How can a helical binder grip a surface that mixes greasy side chains with amides and charges? The nonpolar groups need cover, while any polar group it buries needs a partner to replace water. That is the problem posed by the strands and loops of this lipocalin-like domain-containing protein from Muribaculaceae.

The target sequence: MKNFRISLLLLGSLAVASCSHLSKEARQIIGTYYNPELSQTEPVMQLRKDATCTVTAMKPGVLTYSVDGNWDVANDSLIIELTPGSIHFDGDSTLIGDIPTRVARKIISHNDFSLQLESGGVSYLFQRRNE

The starting minibinder, 94 residues long: DSEEYLEELYEAAKNGDVDKVLELLEKYKDDPVVSKLLDELKDAIKEGDAYKIGMAFMRILLYLMRKFKKGNPKKAADAAEVFAKKAEKYAKEQ

Structure prediction before any mutation:
């Protein structure tokens, strides 16, 4: 436990110092992202400069849940590692399915106000805010 | 040719030619999706809001590219970013 704890703290310290070391590509897409069809006020994804993130799933009027994690960009893909124990929800938790621990989405394009991702041949456009 | 149309649209947008962009988009006004987004774009230009201009225009570009099965998403994103800034300036100078 002590040696494992020290190794985790060393990795944690490197991760904290390296959290400001998001890849160059990742730094270009730091921001808060929305899907106005789901909510005008609640973000679906927050990509932070410290390499943390929050992903929110919404079924309006039924369930909203958020999961925290870490993110980066590799090989033109957004990579998110989720922490399932971090889940926060409002609604019927029995409707929450399996939460993947790793999500990868191809980045198709981005600019100051949008991010376009692709998964399974389906493309998604997210509204971007740098708040 | 839909590829040539998209390239003309990207070029007009990068030049900040608001009238030409609107003219090109009016060609697809019969499509209900384009009609709605074009109205949103026109409203955003009147407001002089680069963020709204860019999002409305980007949505139109991506829709047309999907409809035509042609075009380049990175070119579209770059064109939309440039257009938003130039159209905001155009609107405020009116």
């Amino acid at each position: 436990m002590k040696n494992f704890r020290i190794s985790l703290l060393l990795l944690g310290s490197l991760a904290v110092a390296s959290c400001s070391h998001l890849s160059k590509e990742a730094r270009q897409i730091i921001g808060t992202y929305y899907n106005p069809e789901l909510s005008q006020t609640e973000p679906v994804m927050q990509l932070r400069k410290d390499a943390t993130c929050t992903v929110t799933a919404m079924k309006p009027g039924v369930l909203t849940y958020s999961v925290d994690g870490n993110w980066d960009v590799a090989n033109d893909s957004l990579i998110i590692e989720l922490t399932p124990g971090s889940i926060h929800f409002d609604g019927d938790s029995t409707l929450i399915g399996d939460i993947p621990t790793r999500v990868a989405r191809k980045i198709i394009s981005h600019n100051d106000f949008s991010l376009q991702l692709e998964s399974g041949g389906v493309s998604y456009l997210f509204q971007r805010r740098n708040e | 040719d839909s590829e040539e149309y998209l390239e003309e649209l990207y070029e007009a947008a990068k030049n900040g030619d608001v009238d030409k962009v609107l003219e090109l988009l009016e060609k697809y006004k019969d499509d209900p999706v384009v009609s709605k987004l074009l109205d949103e774009l026109k409203d955003a230009i009147k407001e002089g809001d680069a963020y709204k201009i860019g999002m409305a225009f980007m949505r139109i570009l991506l829709y047309l590219m999907r409809k035509f099965k042609k075009g380049n998403p990175k070119k579209a994103a770059d064109a939309a970013e440039v257009f938003a800034k130039k159209a905001e300036k155009y609107a405020k100078e009116q």

All structures and effects described here come from prediction and may not reflect real binding. Each mutant is compared with the current lead, initially the starting design, which meets the target through helices 4 and 5.

Can Y51R with M55N be regarded as beneficial? The binder's Tyr51 packs on the target's Phe113, Arg128 and Arg129 and hydrogen-bonds to Gln127 and the Arg128 backbone, while Met55 lies against Phe113 and Gln127. No, the pair is predicted to be very detrimental, leaving no reliable pose. Removing two neighbouring covers of Phe113 at once may be too costly here.

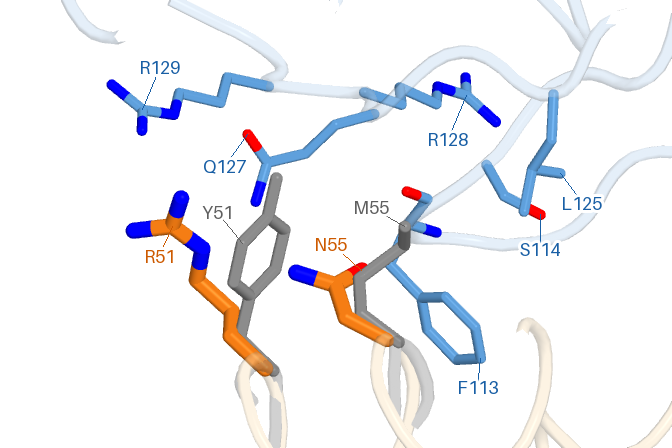
Y51R and M55N near the target's Phe113, Gln127 and Arg128, with old side chains gray, new ones orange and target residues blue. Dashes in these pictures mark polar contacts in a single prediction; the text follows the consensus of the predictions, so the two can differ.

Is M58I with K74D predicted to bind better or worse? Met58 rests on the target's Leu125, and Lys74 grazes its Ile108 and Ser109. Far worse, the prediction says, with no settled placement. Isoleucine's branching near the backbone or the charge reversal could be responsible.

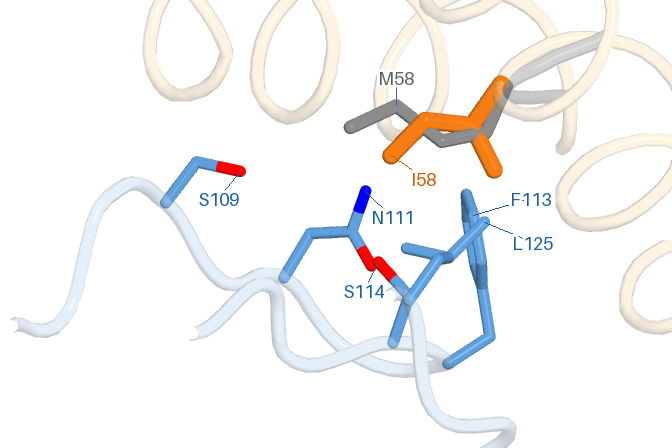
M58I near the target's Phe113, Ser114 and Leu125.

Is combining R59E, A77E and A84V a downgrade? Ala77 packs on the target's Asn111 and shares a backbone hydrogen bond with it; Arg59 brushes Pro36, Leu125 and Gln127, and Ala84 brushes Phe113. Yes, a steep predicted downgrade, with uncertain docking. Glutamate may be too large for so close an approach to Asn111.

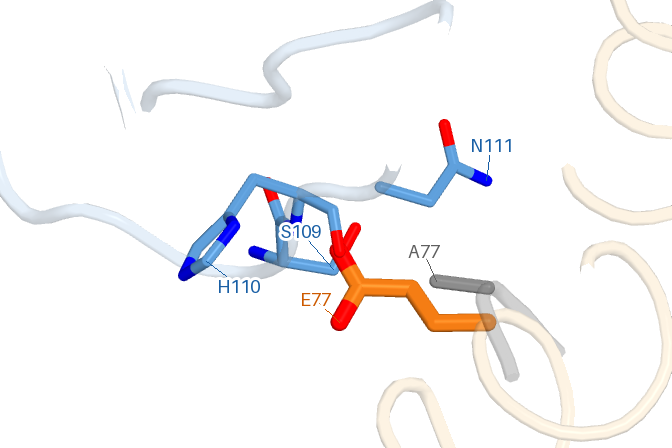
A77E beside the target's Ser109, His110 and Asn111.

Imagine those same Arg59 and Ala77 sites taking R59F and A77L. How would the computed affinity compare? It is predicted to be much lower, again without a credible pose. Since leucine is neutral, size may matter more than charge at 77, although position 59 changes both times.

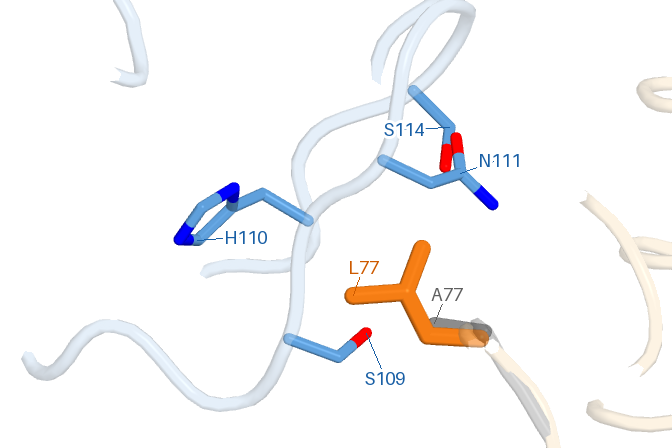
A77L beside the target's Ser109, Asn111 and Ser114.

Would you expect G54R with L62M to destabilise the complex? Gly54 scarcely reaches the target's Phe113, and Leu62 sits on its Gln116 and Leu125. Yes, severe destabilisation is predicted, and no clear arrangement emerges. Methionine stays nonpolar, so fitting arginine into a glycine's space seems the likelier difficulty.

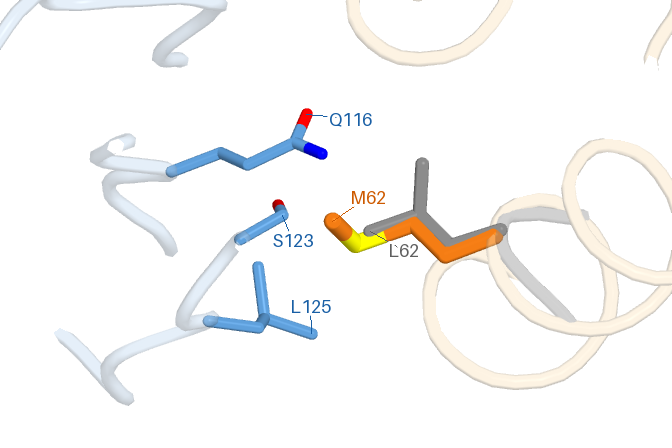
L62M near the target's Gln116, Ser123 and Leu125.

Do Y51F, P73L and A80S help engagement? Tyr51 hydrogen-bonds to the target's Gln127 and Arg128, Pro73 touches its Ile108, and Ala80 its Phe113. No, they are predicted to be highly detrimental, and the binder's position becomes uncertain. Phenylalanine lacks tyrosine's hydrogen-bonding hydroxyl, but losing proline's rigidity or adding a polar serine may also matter.

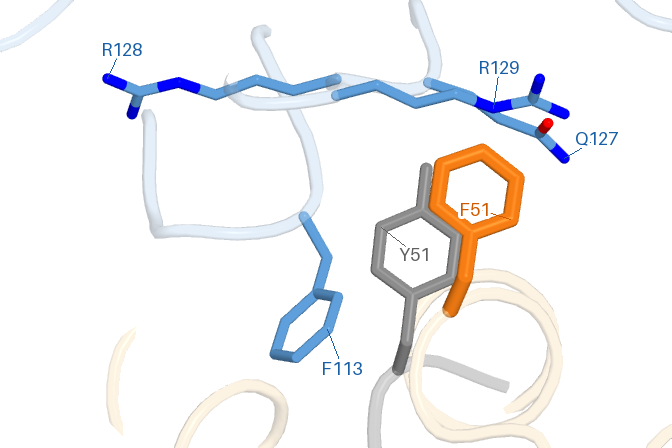
Y51F among the target's Phe113, Gln127, Arg128 and Arg129.

Would a mutant with V33K, A50K and Y51R be expected to bind better or worse? Val33 and Ala50 have no lasting target contact, while Tyr51 spans the target's Phe113 and Gln127 to Arg129. Better, by prediction, and all three enter the current lead. Arg51 gives up the ring's packing but hydrogen-bonds to the backbones of the target's Asp112 and Arg128, plausibly because its long side chain offers several donors. Neither lysine makes steady contact. Y51R also appears in the first mutant, so its accompanying mutations evidently matter.

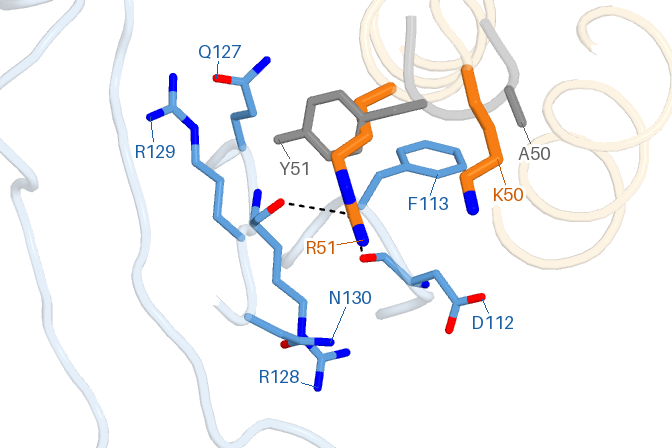
Y51R and A50K near the target's Asp112, Phe113 and Arg128.

Should M58L, L62F, A77T and E81N count as a downgrade? Met58 and Leu62 cover the target's Leu125, Ala77 meets its Asn111, and Glu81 touches Asn111 and the like-charged Asp112. Yes, a large predicted downgrade, without dependable docking. Extra bulk at 62 or 77 may outweigh any relief from removing the charge.

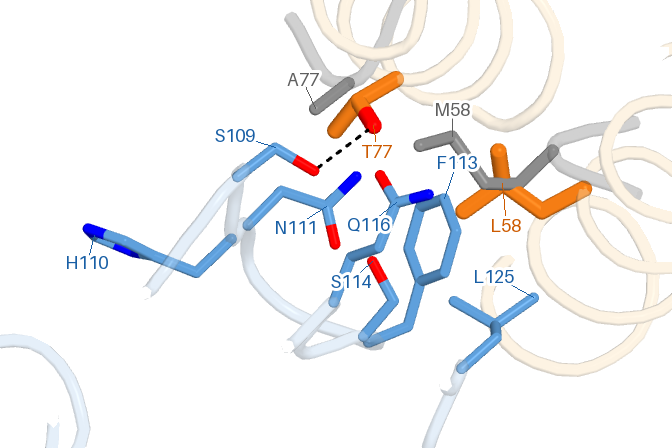
A77T and M58L near the target's Asn111, Phe113 and Leu125.

Picture R51T, A80F, E81M and A84I together. Arg51 bonds to the target's backbone, Ala80 and Ala84 flank its Phe113, and Glu81 lies against Asn111 and Asp112. How would the predicted affinity compare? It is expected to fall sharply, and no convincing complex forms. Threonine probably cannot match arginine's reach, and the larger nonpolar groups may crowd Phe113.

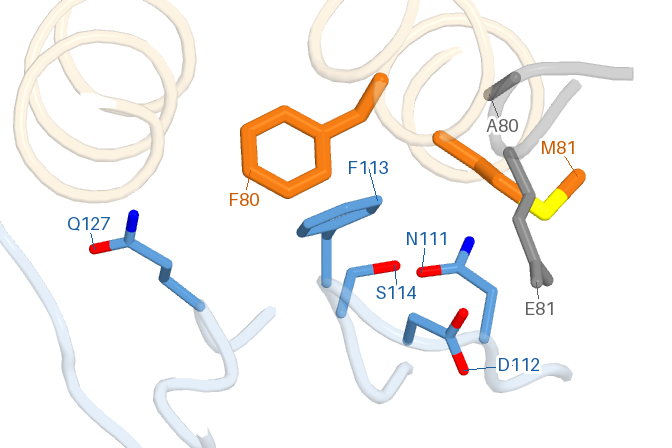
E81M and A80F near the target's Asn111, Asp112 and Phe113.

Would A13G, Y28Q, Y63R and A80T destabilise the complex? Of the old residues, only Ala80 steadily touches the target, at Phe113. No, the complex is predicted to be stabilised, and this mutant becomes the current lead. Arg63 packs against the target's Glu37 and forms a salt bridge, a likely contributor, while Thr80 keeps the Phe113 contact. Gly13 and Gln28 make no steady contact. The binder also shifts: its Met58 gains the target's Phe113 and Ser114, while Met55 leaves those and Leu125 and gains a backbone hydrogen bond with Gln127.

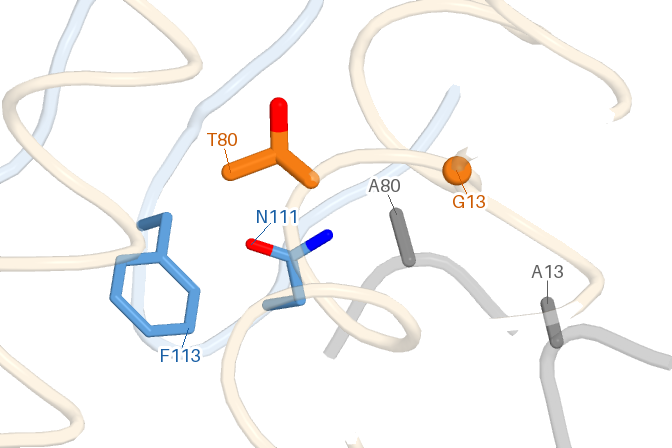
A80T and A13G, shown with the target's Asn111 and Phe113.

Is R51T with A77L beneficial? Arg51 now packs on the target's Phe113 besides bonding to its backbone, and Ala77 retains its bond to Asn111. No, the prediction is strongly unfavourable, with no trustworthy pose. Lost reach at 51 and crowding at 77 are both plausible causes.

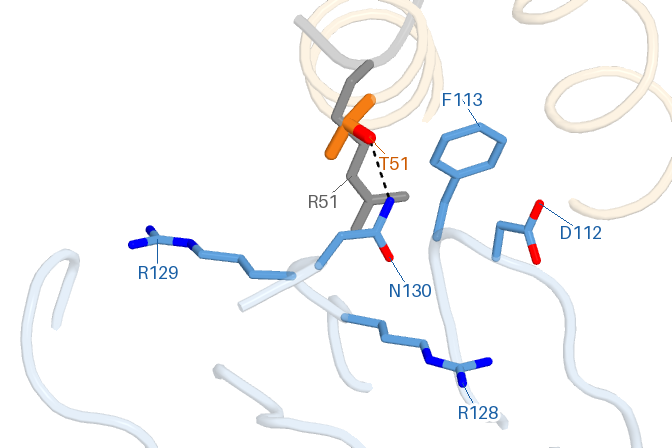
R51T near the target's Asp112, Phe113 and Arg128.

Is a mutant carrying R59L, R63K, R66A and P73E predicted to bind better or worse? Arg59 packs on the target's Pro36, Gln40 and Gln127 and hydrogen-bonds to Gln40; Arg63 and Arg66 form salt bridges with Glu37; Pro73 rests on Gln116 and Leu125. Much worse, as modelled. Leu59 keeps Pro36 and Gln127, Lys63 only skims Gln40, and Ala66 merely touches Glu37. Glu73 stays on Leu125 and bonds to Ser123, which probably cannot repay the loss of both salt bridges and the Gln40 bond.

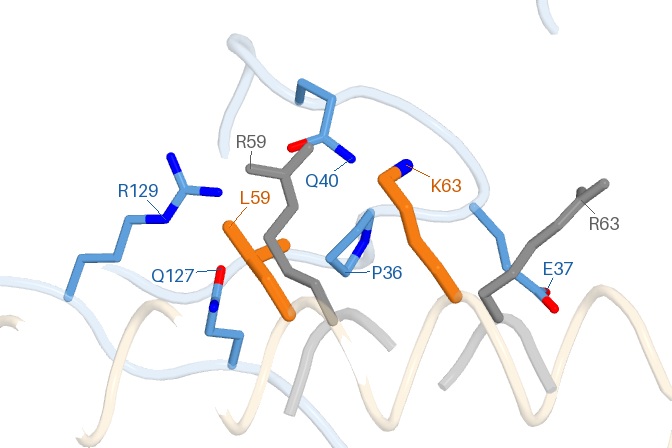
R59L and R63K near the target's Pro36, Glu37 and Gln40.

Is the R51E, M58R, R66K and A84E mutant a downgrade? Arg51 and Ala84 contact the target's Phe113, Met58 covers Phe113, Ser114, Leu125 and Gln127, and Arg66 pairs with Glu37. Yes, a major one in the prediction, with docking unresolved. Glutamate cannot replace arginine's hydrogen-bond donors, and burying new charges around Phe113 is probably expensive.

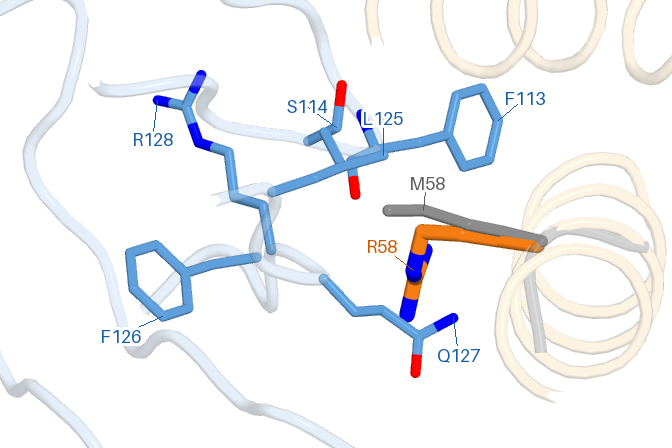
M58R near the target's Phe113, Leu125 and Gln127.

Suppose the current lead takes only M55N and M58L. Both methionines pack on the target's Gln127, and Met58 also reaches Phe113, Ser114 and Leu125. How would the modelled affinity compare? It is predicted to be higher, so both mutations are kept. Asn55 retains the backbone hydrogen bond with Gln127, Leu58 packs only on Gln127, and Arg51 loses its bond to the target's Arg128. These thinner contacts do not explain the gain. Both mutations occur in earlier losing mutants, again suggesting that context matters.

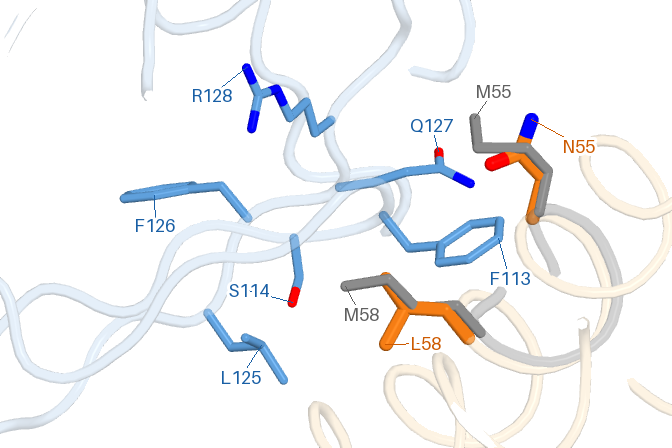
M58L and M55N near the target's Phe113, Leu125 and Gln127.

Would you expect R51Q with A77S to destabilise the complex? Arg51 packs on the target's Asp112 and Phe113 and bonds to the Asp112 backbone, while Ala77 bonds to Asn111. Yes, marked destabilisation is predicted. Ser77 adds hydrogen bonds to Asn111 and Ser114, but Gln51 keeps only Phe113. Losing the positive charge beside Asp112 may cost more than serine returns.

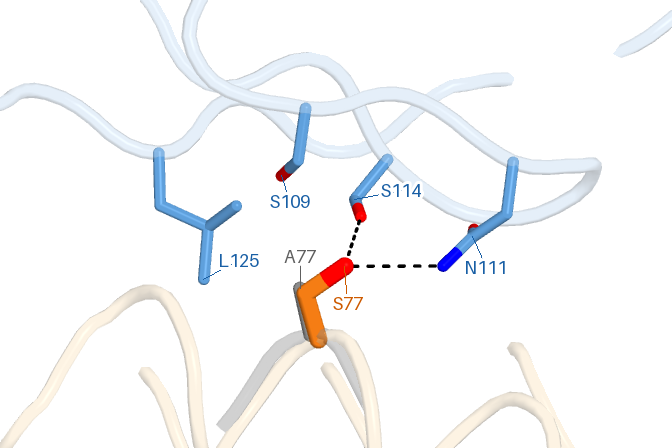
A77S near the target's Ser109, Asn111 and Ser114.

Can K50E with E81Q be considered beneficial? Lys50 lightly touches the target's Phe113, and Glu81 packs on its Asn111. No, the pair is predicted to be detrimental. Glu50 still just grazes Phe113, Gln81 keeps Asn111 and adds Phe113, and Leu58 also gains Phe113. Contacts do not account for the decline, though reversing a charge near the target's Asp112 loop might.

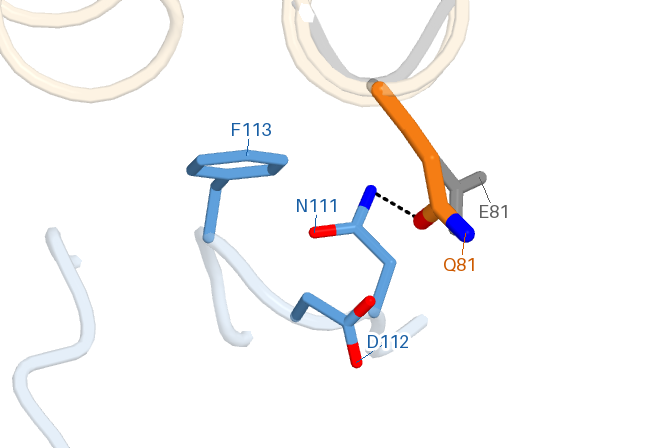
E81Q near the target's Asn111, Asp112 and Phe113.

The best design carries A13G, Y28Q, V33K, A50K, Y51R, M55N, M58L, Y63R and A80T. It has a confidently modelled interface and is predicted to bind far better than the start.

Its sequence: DSEEYLEELYEAGKNGDVDKVLELLEKQKDDPKVSKLLDELKDAIKEGDKRKIGNAFLRILLRLMRKFKKGNPKKAADATEVFAKKAEKYAKEQ

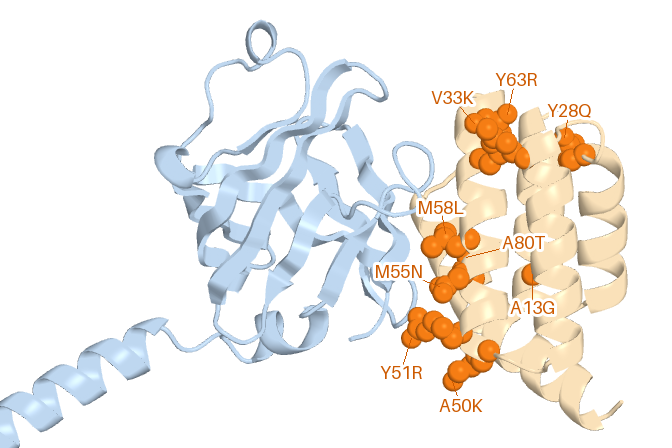
The final complex, with the target pale blue, the binder pale orange and side chains that differ from the start as orange spheres.

What, then, does this target want? No mutation is tested alone, so the lessons concern combinations. The predictions favour arginines along binder helix 4: Arg51 at the target's Asp112 backbone and Phe113, Arg59 at Gln40, and Arg63 and Arg66 at Glu37. Between them, the binder's Asn55 and Leu58 meet the target's Gln127, and Leu62 provides nonpolar cover for Pro36 and Leu125.

On helix 5, they favour compact side chains: Pro73 against the target's Gln116 and Leu125, Ala77 at Asn111, and Thr80 and Ala84 at Phe113, with Lys74 and Glu81 retained beside Ser109 and Asn111. They disfavour combinations that remove those arginines, enlarge Ala77, or put much bulkier groups or new acids around Phe113. Extra contacts alone are no assurance of better predicted binding.